User: What surface does my 64-residue minibinder cover? Its target is an AraC family ligand binding domain-containing protein from Pseudomonas aeruginosa.

Target: MKRSVQTSAWPLPNQGVRFITPPRLRRALARHPLGQACYPLALGYYPEAHGHHMQRRAPDDHLLIYCRAGRGWLECADERVEVGGGDLLVLPKGLEHAYGADPQRPWSIYWGPARCAAPTSPPRSRAS

Starting binder: MEYFKRFLELIEEAEERKRESKGALIVRFSEEEAEIGEKLMEALRNVDDPKRLEKYKKEEEENQ

Predicted starting complex, target first:
Amino acid sequence: MKRSVQTSAWPLPNQGVRFITPPRLRRALARHPLGQACYPLALGYYPEAHGHHMQRRAPDDHLLIYCRAGRGWLECADERVEVGGGDLLVLPKGLEHAYGADPQRPWSIYWGPARCAAPTSPPRSRAS
Amino acid sequence: MEYFKRFLELIEEAEERKRESKGALIVRFSEEEAEIGEKLMEALRNVDDPKRLEKYKKEEEENQ
């Protein structure tokens, strides 16, 4: 079943850790007052992720990637950005992007996709 | 709870940047912010770790 999020499709690196939120827990989180705003679909840690790369054309989740060490890259909005230790990437739902590890100093990252019920900020057309 | 509110604020900011065609949001943590982030990420990393389960049990015993 492809209930796992796209970001968890990369083979689990040696010494990596990955937790995919089970369907029962996901449903419970979605009903909880805090989880109705946002809940995690998965959480992972990929140390020194040689060759790691992903391309997401129309992601249906919000993805946070924290680069703990090493280097990586992000391609988004026709630009390529270098990523290093201490950088947090926030990749919102629907935004096409690609990212990956530097081939010589591959990043060690924590990552977590989340599903959120609605933006907490009003859209431009909401006010009244 | 304070960290969850910050998480939601980051999502909102990233959505605004997306709507303005400015690409993704990238946040550079200071040393102090990185320390807090590391503690959060370590907790996430240890979700299925047996050592985390044992630590949780000890905290429950101490709180009784």

Model: It covers a largely hydrophobic patch of strands and the neighboring helices and loops. Its first helix stretches from target L34 to target P92, its strand pairs with target L88 and V90, and its second helix meets target L43, R68 and Y110. All structures and binding effects here are computed, not measured. Residues belong to the binder unless marked as the target's.

User: Consider L40→I. Does it raise, lower, or preserve binding?

Model: It raises predicted binding greatly, and this mutant becomes the running best. In the second helix, L40 has no stable contact, whereas isoleucine grazes target L64 and L88. The binder shifts, adding hydrogen bonds from R28 to target E82 and from A34 to target Y66, so the benefit may come from better overall seating.

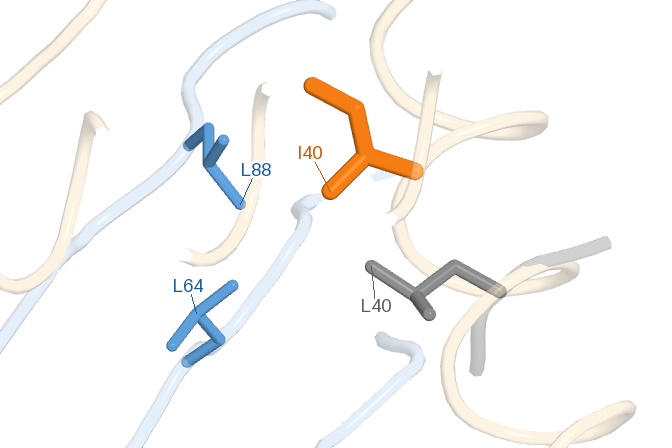
L40→I near target L64 and L88, old binder overlaid on the new pose, with the old side chain gray, the new orange and target residues blue. These views use one predicted model apiece and draw its polar contacts as dashes; only those that persist from model to model count as bonds in the text.

User: Does L8→F/A24→S make it bind better?

Model: No, it is predicted to bind much worse. Position 8 in the first helix still meets target C38, and loop position 24 still skims the patch around target L74. D48 loses target P40, but the contacts don't single out either swap.

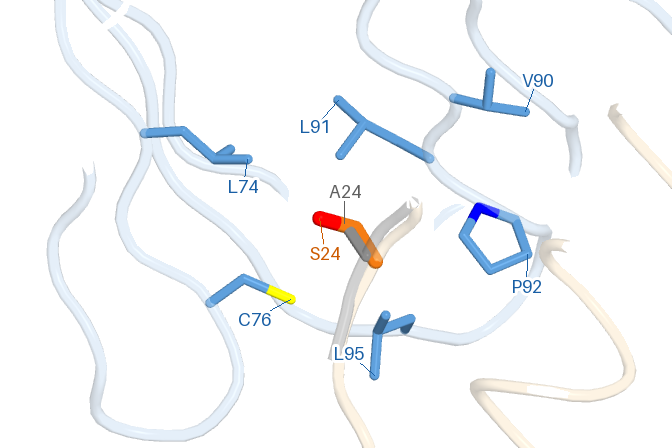
A24→S beside target L74, C76 and L95.

User: Sort E15→H: stronger binder, weaker binder, or no change?

Model: Much weaker, as modelled. E15, in the first helix, rests against target H62 and P92. With histidine the binder cannot be placed reliably, so its new contacts are unknown.

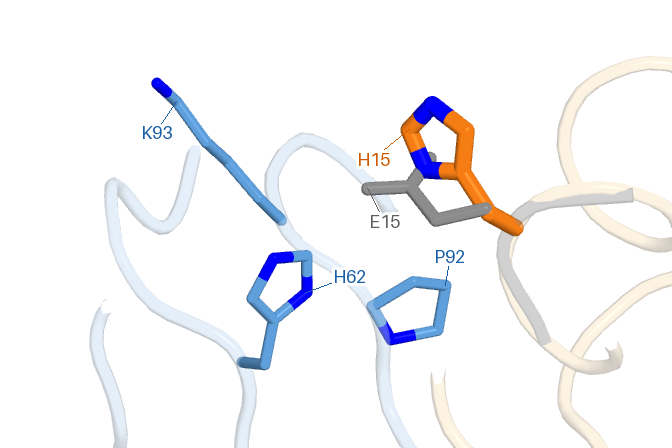
E15→H with target H62, P92 and K93.

User: For A34→L, which way does binding move?

Model: Sharply downward in the prediction. In the second helix, A34 makes a backbone hydrogen bond to target Y66, while leucine lies against target G85 and G86 instead. The binder moves and R28 loses its bond to target E82, suggesting that leucine disturbs the seating.

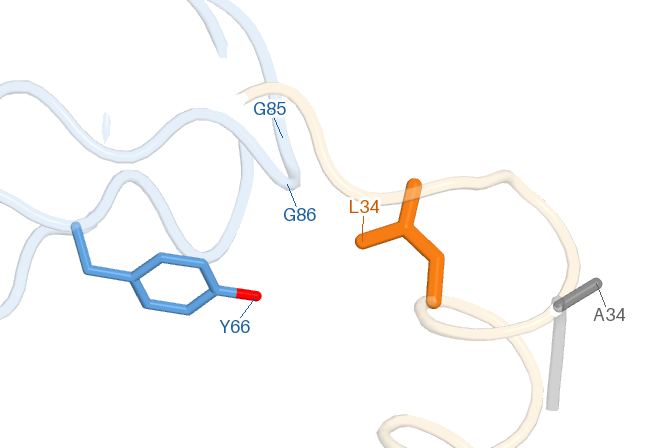
A34→L near target Y66, G85 and G86, old binder overlaid on the new pose.

User: Does I40→Y raise, lower, or preserve binding?

Model: It lowers computed binding greatly. Tyrosine gives up the light contacts with target L64 and L88, and the shifted binder loses its hydrogen bonds to target E82 and Y66. Since leucine also fares worse here, isoleucine's compact, beta-branched shape probably matters.

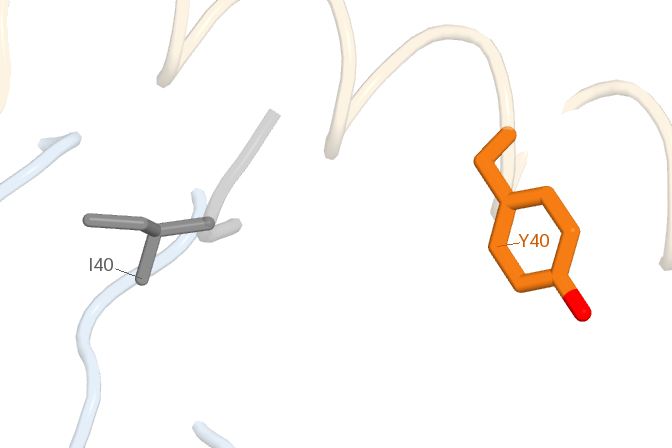
I40→Y, old binder overlaid on the new pose.

User: Quick question: does F7→L/A34→R improve binding?

Model: Yes, predicted binding goes up, and both swaps join the running best. In the first helix, L7 keeps target L64 but releases target C38 and A114, while F4 gains target A37 and C38. R34 retains the backbone bond to target Y66, so size alone seems not to explain leucine's trouble there. Neither swap can be credited separately.

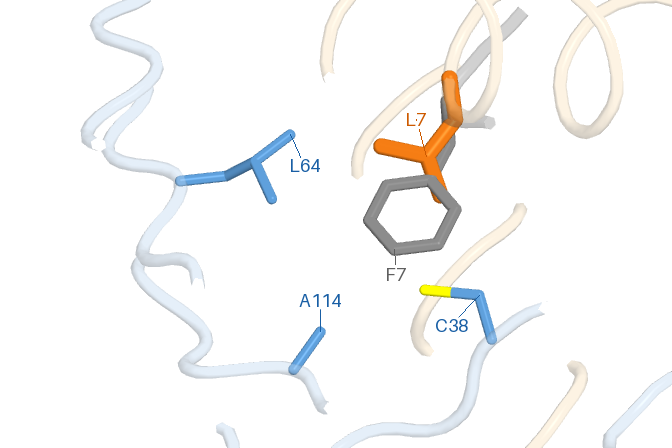
F7→L among target C38, L64 and A114.

User: Is K18→F/V27→F stronger, weaker, or unchanged?

Model: Far weaker by prediction, with no dependable placement. K18 in the first helix lies against target P92 and L95 and hydrogen-bonds to the backbone of target K93, while strand residue V27 pairs with target L88. Phenylalanine cannot make lysine's bond and might crowd the strand, so either swap could be responsible.

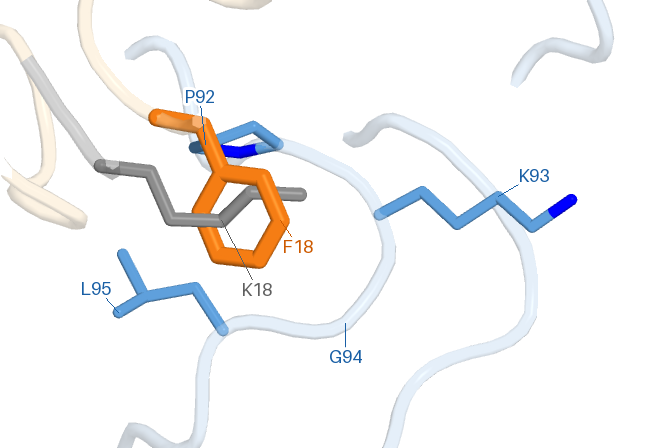
K18→F beside target P92, K93 and L95.

User: Which direction does binding take with I11→V/E38→D?

Model: No real change is predicted, so the running best stands. Valine keeps the first helix's contacts with target H62 and C116. In the second helix, aspartate loses target Y66 but preserves the salt bridge to target R68.

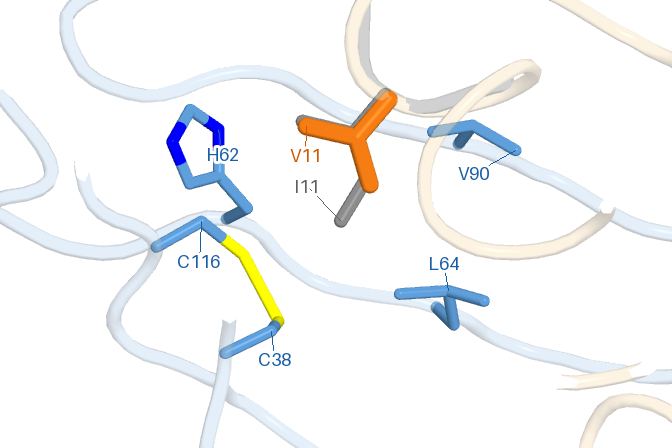
I11→V near target H62, L64 and C116.

User: Consider L10→A. What happens to binding?

Model: Modelled binding falls steeply. L10, in the first helix, only brushes target L88 and V90, and alanine reaches just the latter. I40 also loses target L88, and R34 its bond to target Y66, so leucine may brace other interface residues.

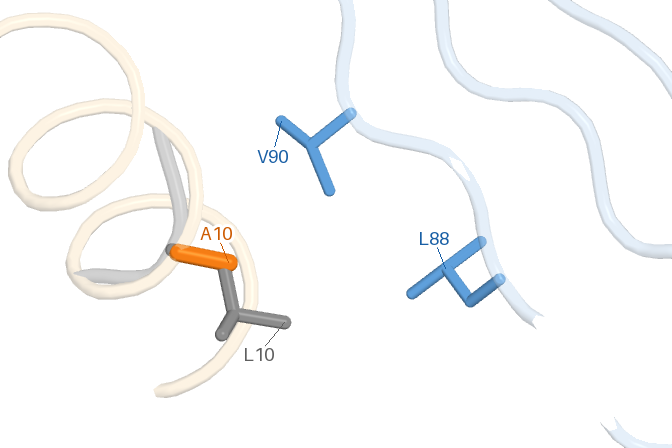
L10→A with target L88 and V90.

User: Does A24→W bind better?

Model: No, it is expected to bind worse. Tryptophan presses on target L74, C76, V81, L91 and L95, a patch alanine hardly reaches. However, I26 loses target L74 and V81, suggesting that the ring displaces a useful neighbor.

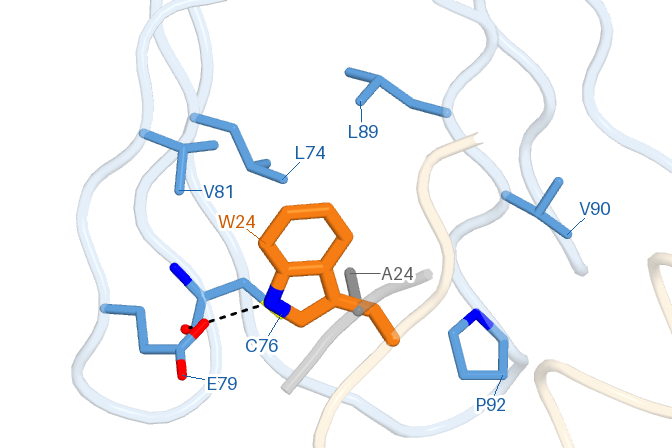
A24→W against target L74, C76 and V81.

User: Sort E38→V: stronger, weaker, or no change?

Model: No appreciable change in computed binding, and the swap is not kept. Valine contacts target Y66 and R68 without glutamate's salt bridge, so that charge pair appears dispensable.

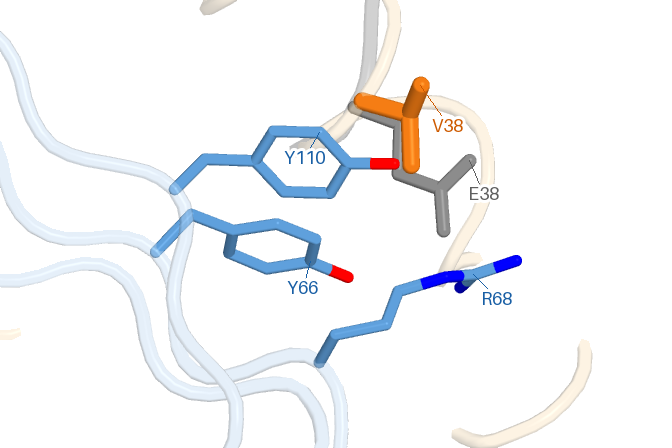
E38→V near target Y66, R68 and Y110.

User: For Y56→F/N63→Q, what is the direction of any change?

Model: Predicted binding stays about level, leaving the running best in place. Position 56, in the third helix, trades target H32 for target R24 and L25. Loop position 63 makes no lasting contact either way.

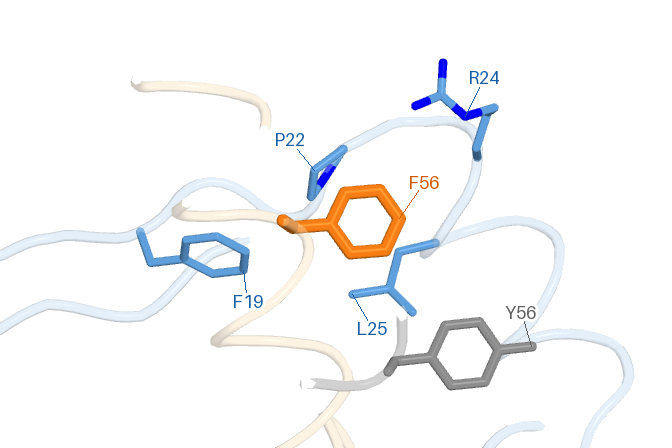
Y56→F near target R24 and L25, old binder overlaid on the new pose.

User: Does I11→N/A14→D raise, lower, or preserve binding?

Model: It lowers predicted binding severely, and no reliable pose emerges. In the first helix, I11 covers target H62 and C116, and A14 covers target V90 and P92. Burying polar or charged groups there is probably costly, though the two effects aren't separated.

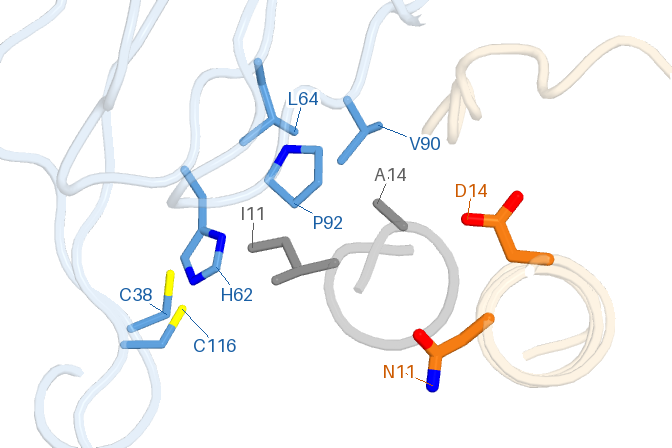
I11→N/A14→D overlaid on the earlier pose, with target H62, V90, P92 and C116.

User: Does F4→Y/S21→E help binding?

Model: No, modelled binding stays about the same, and the pair is set aside. In the first helix, F4's packing against target L34, A37 and C38 gives way to a hydrogen bond to the backbone of target C38, perhaps an even trade. Loop position 21 has no persistent contact before or after.

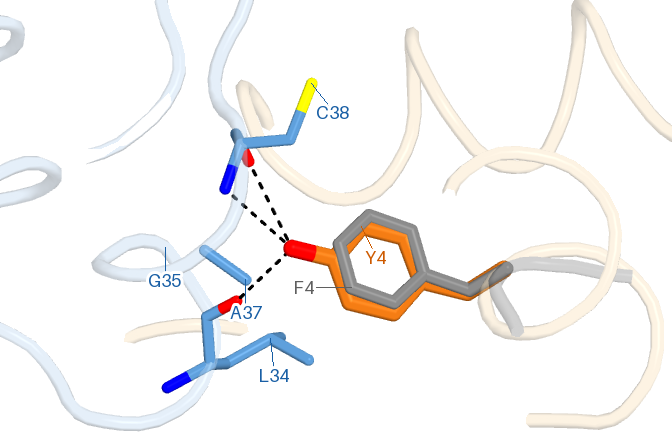
F4→Y beside target L34, A37 and C38.

User: Where does E2→N/D48→G belong: stronger, weaker, or unchanged?

Model: Stronger, as predicted, making this mutant the running best. D48 in the second helix hydrogen-bonds to target T21 but sits against the nonpolar target F19, P40 and L43. Glycine only skims this area, and position 2 has no steady contact in either form. Removing a charge from greasy surroundings may help, but that swap isn't isolated.

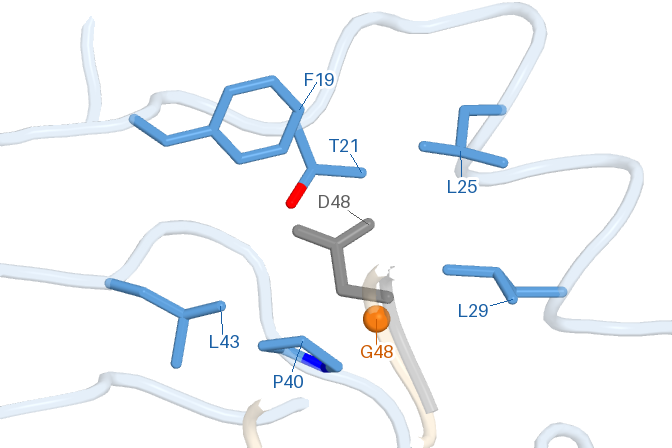
D48→G near target F19, T21, P40 and L43.

User: Which way does V27→I/R45→F move binding?

Model: Essentially neither way in the prediction, so the running best stays. I27 maintains backbone pairing with target L88. In the second helix, F45 lies against target L43 and Y110, just as arginine does.

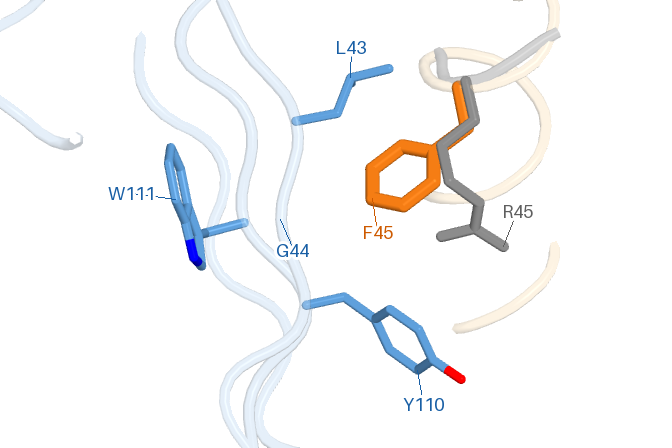
R45→F beside target L43 and Y110.

User: Consider F4→Y/E60→L. Does binding rise, fall, or hold?

Model: Predicted binding rises, and both swaps are kept. Tyrosine now retains phenylalanine's packing while hydrogen-bonding to the backbones of target L34 and C38. In the third helix, L60 reaches target L34, whereas glutamate has no stable contact. The earlier Y4 mutant shows no gain, so L60 or the combination may matter, though the backgrounds differ.

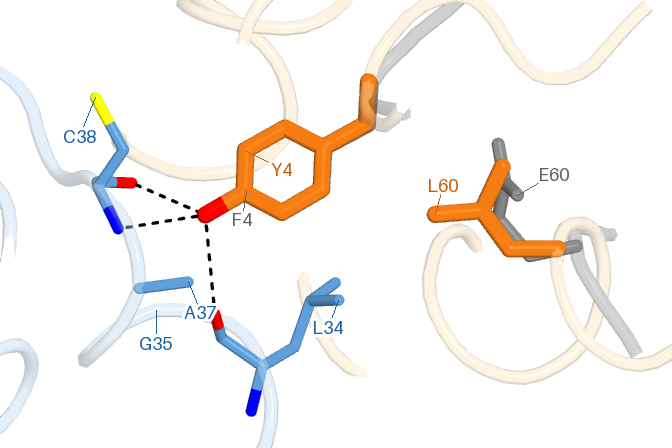
F4→Y/E60→L around target L34, A37 and C38.

User: Does M1→Q/L8→M make it bind better?

Model: No, computed binding is about the same, and neither swap is kept. Methionine covers target A37 and C38 as leucine does, and position 1 has no settled contact with either side chain.

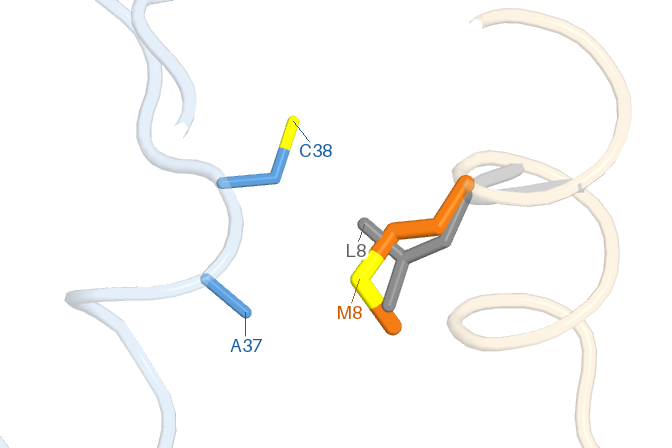
L8→M with target A37 and C38.

User: Which design is best overall, and what does this target want?

Model: The best carries E2→N/F4→Y/F7→L/A34→R/L40→I/D48→G/E60→L and is predicted to bind far better than the start, with a confidently modelled interface.

Its sequence: MNYYKRLLELIEEAEERKRESKGALIVRFSEEEREIGEKIMEALRNVGDPKRLEKYKKELEENQ

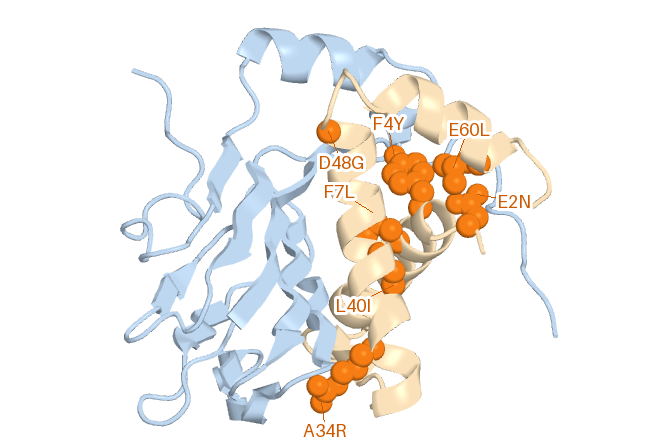
The final complex, target pale blue and binder pale orange, with side chains that differ from the start as orange spheres.

The predictions favor a nonpolar face on the first helix, made of L7, L8, L10, I11 and A14, with E15 and K18 beside target P92. They favor a strand whose L25 and V27 pair with target V90 and L88, while I26 covers target L74 and V81. In the second helix, I40 is the clearest single gain, M41 and L44 supply hydrophobic packing, and alanine or arginine at 34 holds the bond to target Y66. Y4 and L60 around target L34 are favored, as are L7, R34 and G48, but only as parts of paired swaps. Positions 38 and 45 appear not to need their charges.

The predictions disfavor alanine at 10, histidine at 15, tryptophan at 24, leucine at 34 and tyrosine at 40. They also go against the pairs L8→F/A24→S, K18→F/V27→F and I11→N/A14→D, which suggests caution with extra aromatic bulk or buried polar groups along the first helix and strand.